Student: A lone tryptophan sits on a helix at this site, among greasy and charged side chains. The target is a peptidase M15A C-terminal domain-containing protein.

Target: MKTKDSSVETKFHPLLTSLLFSFDAMYRKWGGEITITSGSEHTTRHGKTSLHYATPACAVDTRIWDVIVSKGSLAGTIIHAQEQYEALLVMRDLFCKREGIPSSWIDVILEKDHIHTEYQPKREGS

Starting nanobody: QVQLVESGGGLVQVGGSLRLSCVVSGSISSLNAIGWYRQAPGKRREMVADILGRGFEIYAGSVKGRFTISRDNAKKTSYLQMNNVKPEDTGVYYCRLYNGREYWGQGTQVTVSS

Predicted structure:
Amino acid sequence: MKTKDSSVETKFHPLLTSLLFSFDAMYRKWGGEITITSGSEHTTRHGKTSLHYATPACAVDTRIWDVIVSKGSLAGTIIHAQEQYEALLVMRDLFCKREGIPSSWIDVILEKDHIHTEYQPKREGS
Amino acid sequence: QVQLVESGGGLVQVGGSLRLSCVVSGSISSLNAIGWYRQAPGKRREMVADILGRGFEIYAGSVKGRFTISRDNAKKTSYLQMNNVKPEDTGVYYCRLYNGREYWGQGTQVTVSS
């Protein structure tokens, strides 16, 4: 996995970092890698109560530019943002099974120019 | 509008095989991420297998090598072939579809007897 440039800070909660490696495994299956476009850095793009500003950060934004599959029987196939999003929903569920946590603690949201992922443990019945 | 109906559950001996089907009906043009989850008594529902719109398959480690997921887009159907079943495979198996929204089936019971 990589960042889009040096302005991106990656001081994440350890569980969020582990989730990102699970997401990156899907991108590597396509022959690419996940690109972090926003992490723990302070910007004007997030609201004041954003989980990007938690210590350590509990939110991350990742790039949704088309991925061209580079290997296997599906080489040359274009993976658009919607398919990336759906794949990450499946990877989130698999990760939550492995970690023994509810899927409701991890939100994966397709936004206009990125996928936003956040980790927020919730109380019983929330 | 969109409905998922599982079938093929039942009683199976340890080491045996079973094939589950999930038929999707309603106003939907294609299967997106469609897969299988299971819930044993007293446990959380857990992911088993999923097949993405482009045919990429994802398996939980506990079923990899024993279960095979497939799909038939023309029939709007996903299949889960369960081979070499174990007692821990016992549970209610649910079909799940991600297609702008999350859709679930009603479930089909699988019971592995020793």

Tutor: That is the target's W30, numbering each chain sequentially. Every structure and outcome here is computed, with no measured affinity behind it. Mutated positions belong to the binder, and the partners they touch belong to the target. Each variant is built on the current lead and compared with it.

Student: Take N to K at position 32 and Y to L at 59. N32, in CDR1, hydrogen-bonds to E86, while Y59, in CDR2, grazes L94. Is this variant worth pursuing?

Tutor: No, predicted binding is far worse, with no reliable pose. Lysine may fit poorly despite its complementary charge, but either mutation could be responsible.

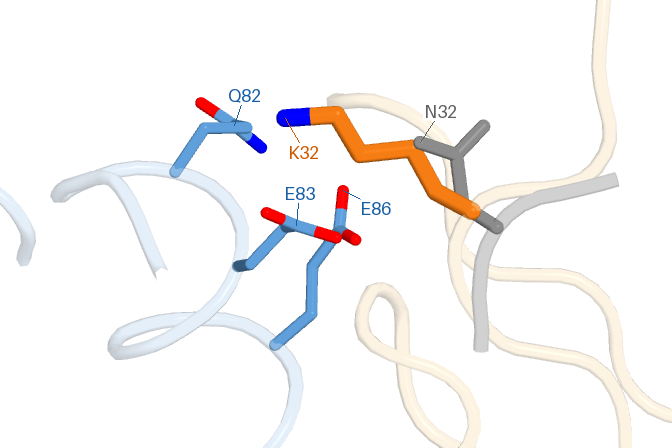
N to K at position 32 near target Q82, E83 and E86, with old side chains gray, new ones orange and target residues blue. Throughout, dashed lines are the polar contacts of just the one model drawn; the text goes by what most predictions agree on, which may be fewer bonds.

Student: Next come L to P at 52 and R to K at 54, in CDR2. L52 rests on M26 and A87. R54 touches T77 and I79, hydrogen-bonds to the I78 backbone and pairs with E83. Briefly, the effect on binding?

Tutor: A severe predicted loss, and the placement becomes uncertain. Proline may distort the loop, and lysine offers fewer hydrogen bonds than arginine.

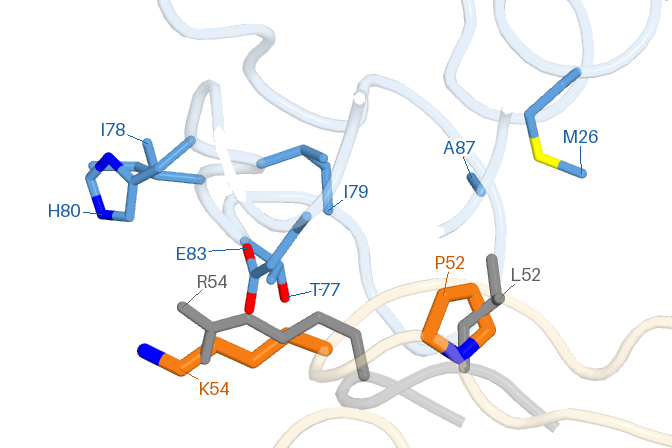
L to P at 52 and R to K at 54, with target M26, I78, E83 and A87.

Student: In which direction do L to Y at 52 and I to Q at 58 push binding? L52 touches M26 and A87, and CDR2's I58 touches M26, V90 and M91.

Tutor: Far downward in the model, which finds no convincing pose. Tyrosine may crowd this hydrophobic patch, and glutamine brings a polar group into it.

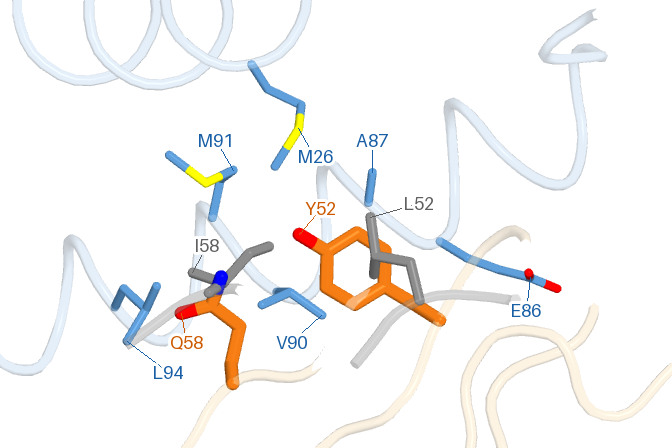
L to Y at 52 and I to Q at 58, with target M26, A87, V90 and M91.

Student: Consider F to V at 56 and R to G at 96. CDR2's F56 lies against K29, W30, V69 and L74. CDR3's R96 pairs with D93, near the like-charged R92. Worth pursuing?

Tutor: No, it is expected to bind much worse, with no dependable pose. Losing both the ring's reach and a salt bridge could explain that.

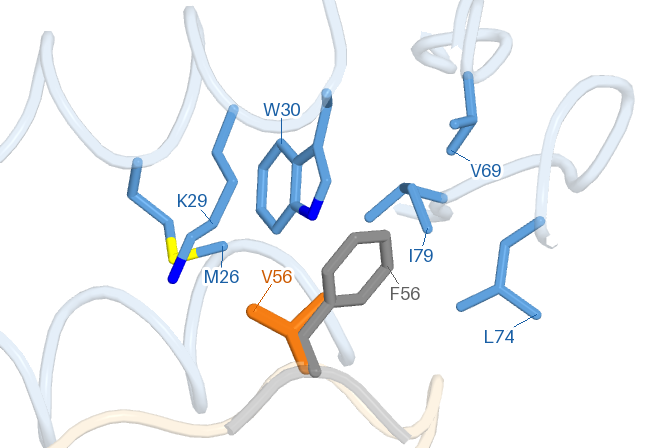
F to V at 56, with target K29, W30, V69 and L74.

Student: Now D to I at 50 and N to R at 99. CDR2's D50 sits on V90, and CDR3's N99 brushes E86. The effect, briefly?

Tutor: Essentially none is predicted, so the current lead stays. I50 touches V90 and L94, while R99 finds no steady partner. The binder's Y37 loses D93, perhaps offsetting the extra packing.

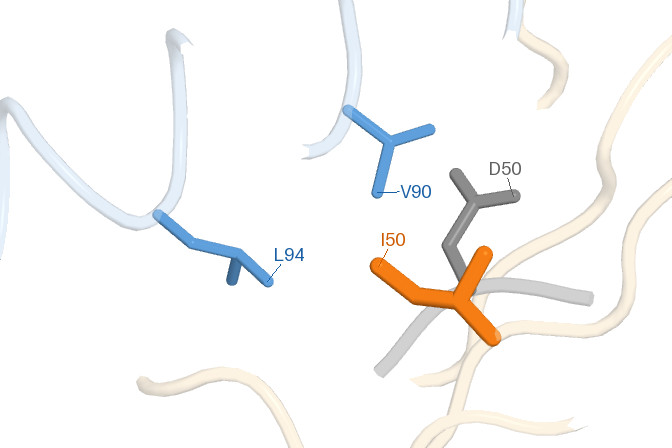
D to I at 50, with target V90 and L94.

Student: Which way does binding go with R to L at 54 and Y to Q at 98? R54 holds I78 and E83. CDR3's Y98 lies on E86, L89 and V90 and hydrogen-bonds to D93.

Tutor: Steeply downward, by prediction, with no settled pose. Leucine cannot make arginine's polar bonds, and glutamine lacks the ring's broad surface, so both may contribute.

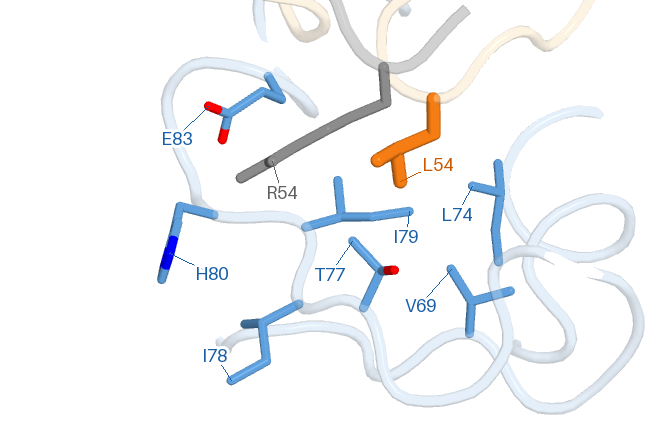
R to L at 54, with target I78, I79 and E83.

Student: Is F to M at 56 with G to R at 100 worth pursuing? F56 covers the W30 patch, and CDR3's G100 skims Q82 and E86.

Tutor: Yes, it is predicted to bind better and becomes the current lead. M56 packs against M26 and K29, while R100 only grazes Q82. Flexible methionine may settle more easily, but the contacts don't clearly explain the gain.

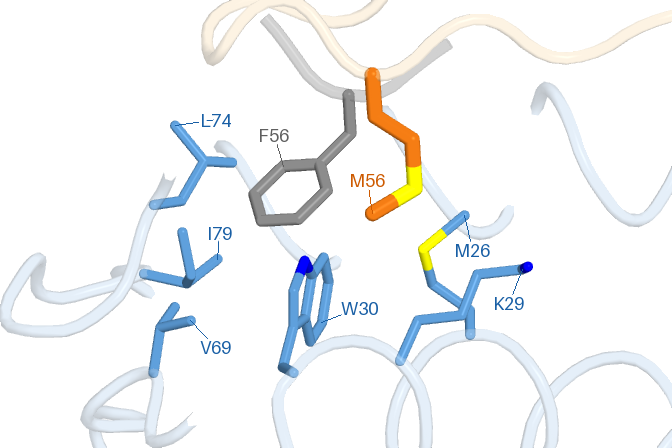
F to M at 56, with target M26, K29 and W30.

Student: Then L to A at 52 and R to K at 96. L52 now touches M26, A87 and V90, while R96 just brushes V90. What happens to binding?

Tutor: The model has it badly impaired, with no trustworthy pose. Alanine may leave a gap, or R96 may matter more than its sparse contacts suggest.

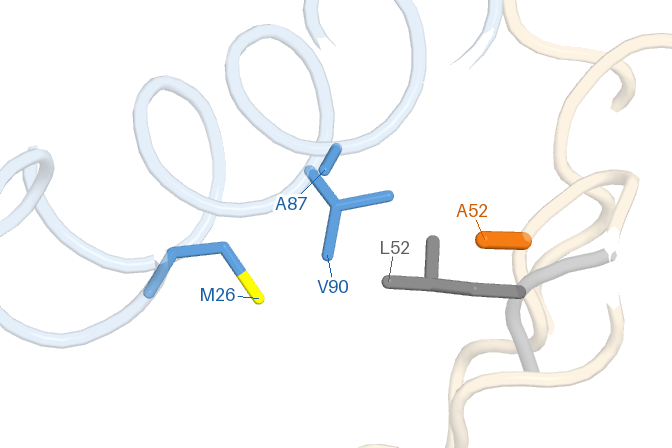
L to A at 52, with target M26, A87 and V90.

Student: And the direction for R to Y at 54 with Y to K at 59? R54 touches L74 and I79 and bonds to I78 and E83. Y59 grazes L94.

Tutor: Sharply downward, as computed. Y54 hydrogen-bonds to W30 and packs against it, L74 and I79, while K59 still only grazes L94. The new contacts probably cannot replace the lost salt bridge and backbone bond.

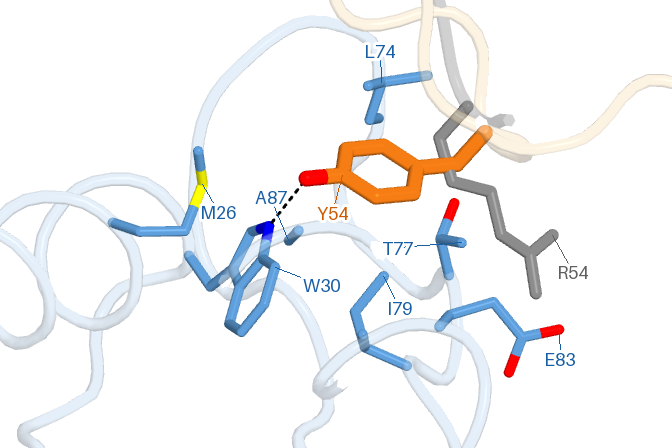
R to Y at 54, with target W30, L74, I79 and E83.

Student: Take Y to D at 59 and R to E at 96, where the old residues lightly touch L94 and V90, respectively. Worth pursuing?

Tutor: No, predicted binding is much weaker, and no pose is credible. Added negative charge near the target's D93 may be repelled.

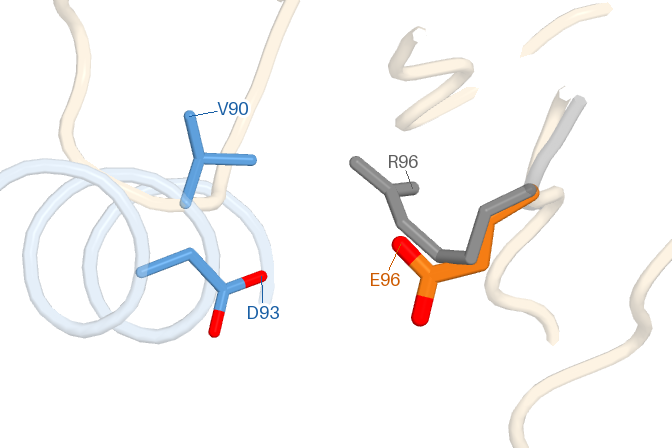
R to E at 96, with target V90 and D93.

Student: Briefly, D to T at 50 and L to V at 52? Both old residues touch V90, and L52 also meets M26 and A87.

Tutor: They impair predicted binding. T50 keeps V90, but V52 trades M26 and V90 for E83 and E86, keeping A87. Acidic neighbors may suit valine poorly.

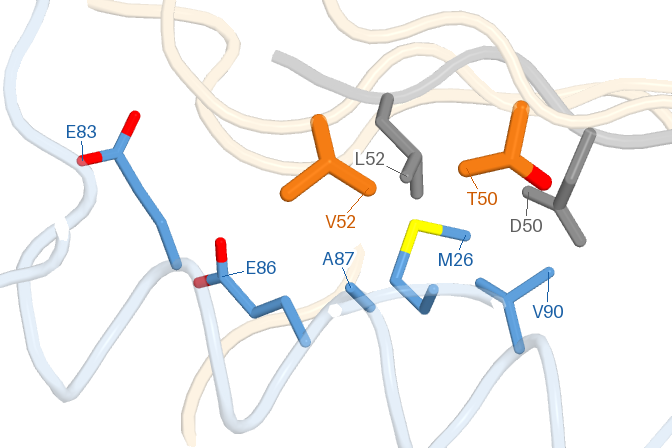
D to T at 50 and L to V at 52, with target M26, E83, E86, A87 and V90.

Student: Where do R to K at 54 and M to Y at 56 push binding? R54 bonds to I78 and E83, and M56 rests on M26 and K29.

Tutor: Downward, in the prediction. Y56 adds W30 and L74, but K54 keeps only the E83 salt bridge. This suggests that charge alone is not enough at 54.

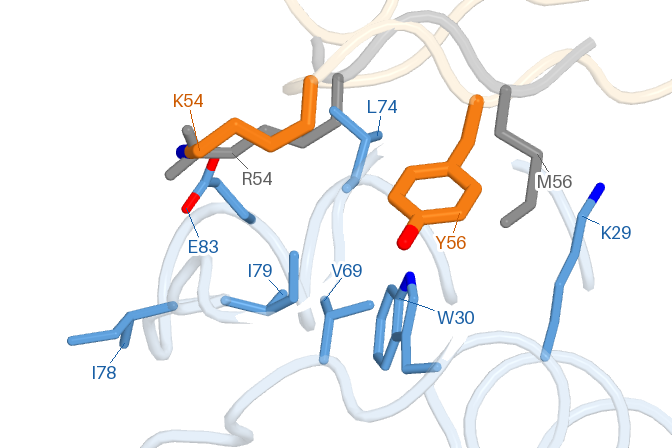
R to K at 54 and M to Y at 56, with target W30, L74, I78 and E83.

Student: Is A to V at 33 with I to L at 58 worth pursuing? CDR1's A33 skims E86 and V90, and I58 lies on M26 and V90.

Tutor: No, modelled binding is far worse, and the pose is unresolved. Both mutations are conservative, so the fit around V90 may be tight.

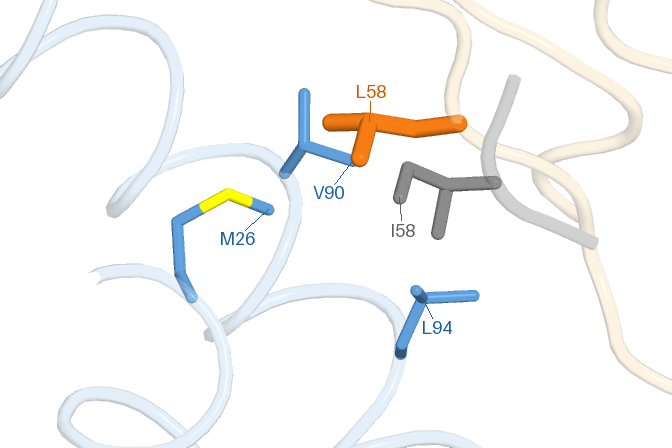
I to L at 58, with target M26, V90 and L94.

Student: What about A to G at 33 and D to E at 50? A33 brushes E86 and V90, and D50 sits against V90.

Tutor: Expected binding drops heavily, with no clear placement. Glycine may loosen the loop, or the longer acid may crowd V90.

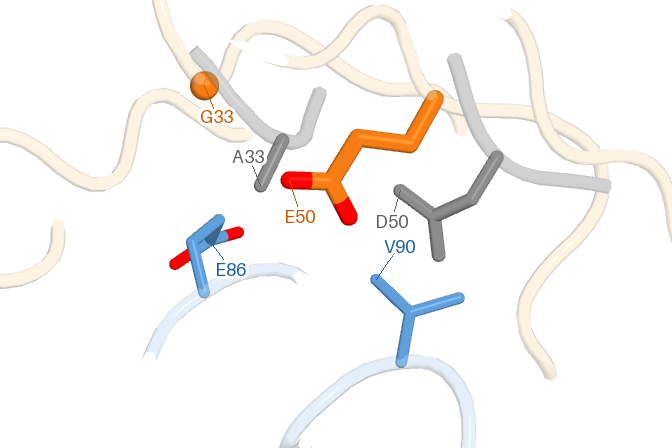
A to G at 33 and D to E at 50, with target E86 and V90.

Student: In which direction do L to A at 52 and G to L at 55 push binding? L52 touches M26, A87 and V90, while CDR2's G55 has no steady partner.

Tutor: Upward, by prediction, making this the current lead. A52 keeps V90, and L55 lands on K29, W30 and L74. Leucine's new packing may compensate for the smaller alanine. The earlier loss with A52 therefore seems to reflect its context, including the lysine at 96.

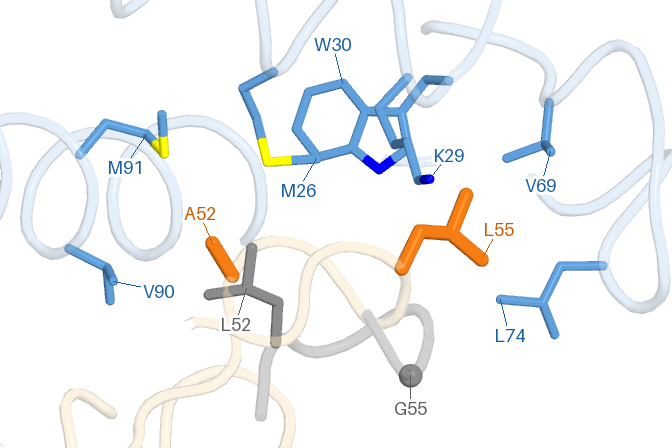
L to A at 52 and G to L at 55, with target K29, W30, L74 and V90.

Student: Consider N to R at 99 and E to S at 102, in CDR3. N99 grazes E86, and E102 has no steady contact. Worth pursuing?

Tutor: Yes, it is predicted to bind better, and both mutations are kept. R99 forms a salt bridge with E86, which also gains hydrogen bonds from the binder's backbone at 32 and 33. S102 has no steady partner, though removing an acid may help near this acidic surface. R99 made no such bridge earlier, so its surroundings probably matter.

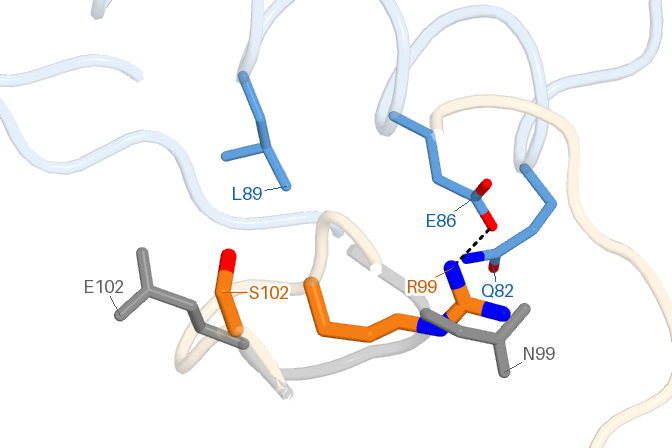
N to R at 99 and E to S at 102, with target Q82, E86 and L89.

Student: Which design is best overall?

Tutor: That last variant, with a confidently modelled interface and far better predicted binding than the start. It carries A52, L55, M56, R99, R100 and S102.

Final sequence: QVQLVESGGGLVQVGGSLRLSCVVSGSISSLNAIGWYRQAPGKRREMVADIAGRLMEIYAGSVKGRFTISRDNAKKTSYLQMNNVKPEDTGVYYCRLYRRRSYWGQGTQVTVSS

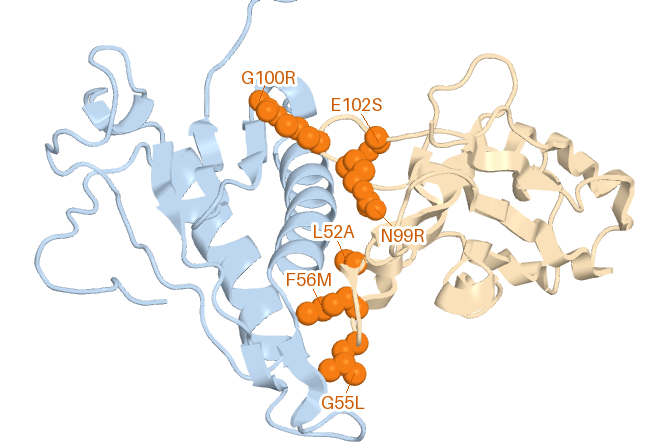
The final complex, with the target pale blue, the binder pale orange and mutated side chains as orange spheres.

Student: So what does this target want?

Tutor: The predictions favor arginines facing its acids: binder R54 with E83 and the I78 backbone, R96 with D93, R99 with E86 and R100 with D107. They also favor hydrophobic packing: binder L55 on W30 and L74, M56 on K29, I58 on L94, Y98 on L89 and V90, and a small A52 against A87 and V90 when L55 accompanies it.

Mutations came in pairs, so individual credit is uncertain. Still, the predictions argue against replacing R54 or R96, even with lysine, disturbing A33 or I58, or putting proline or tyrosine at 52.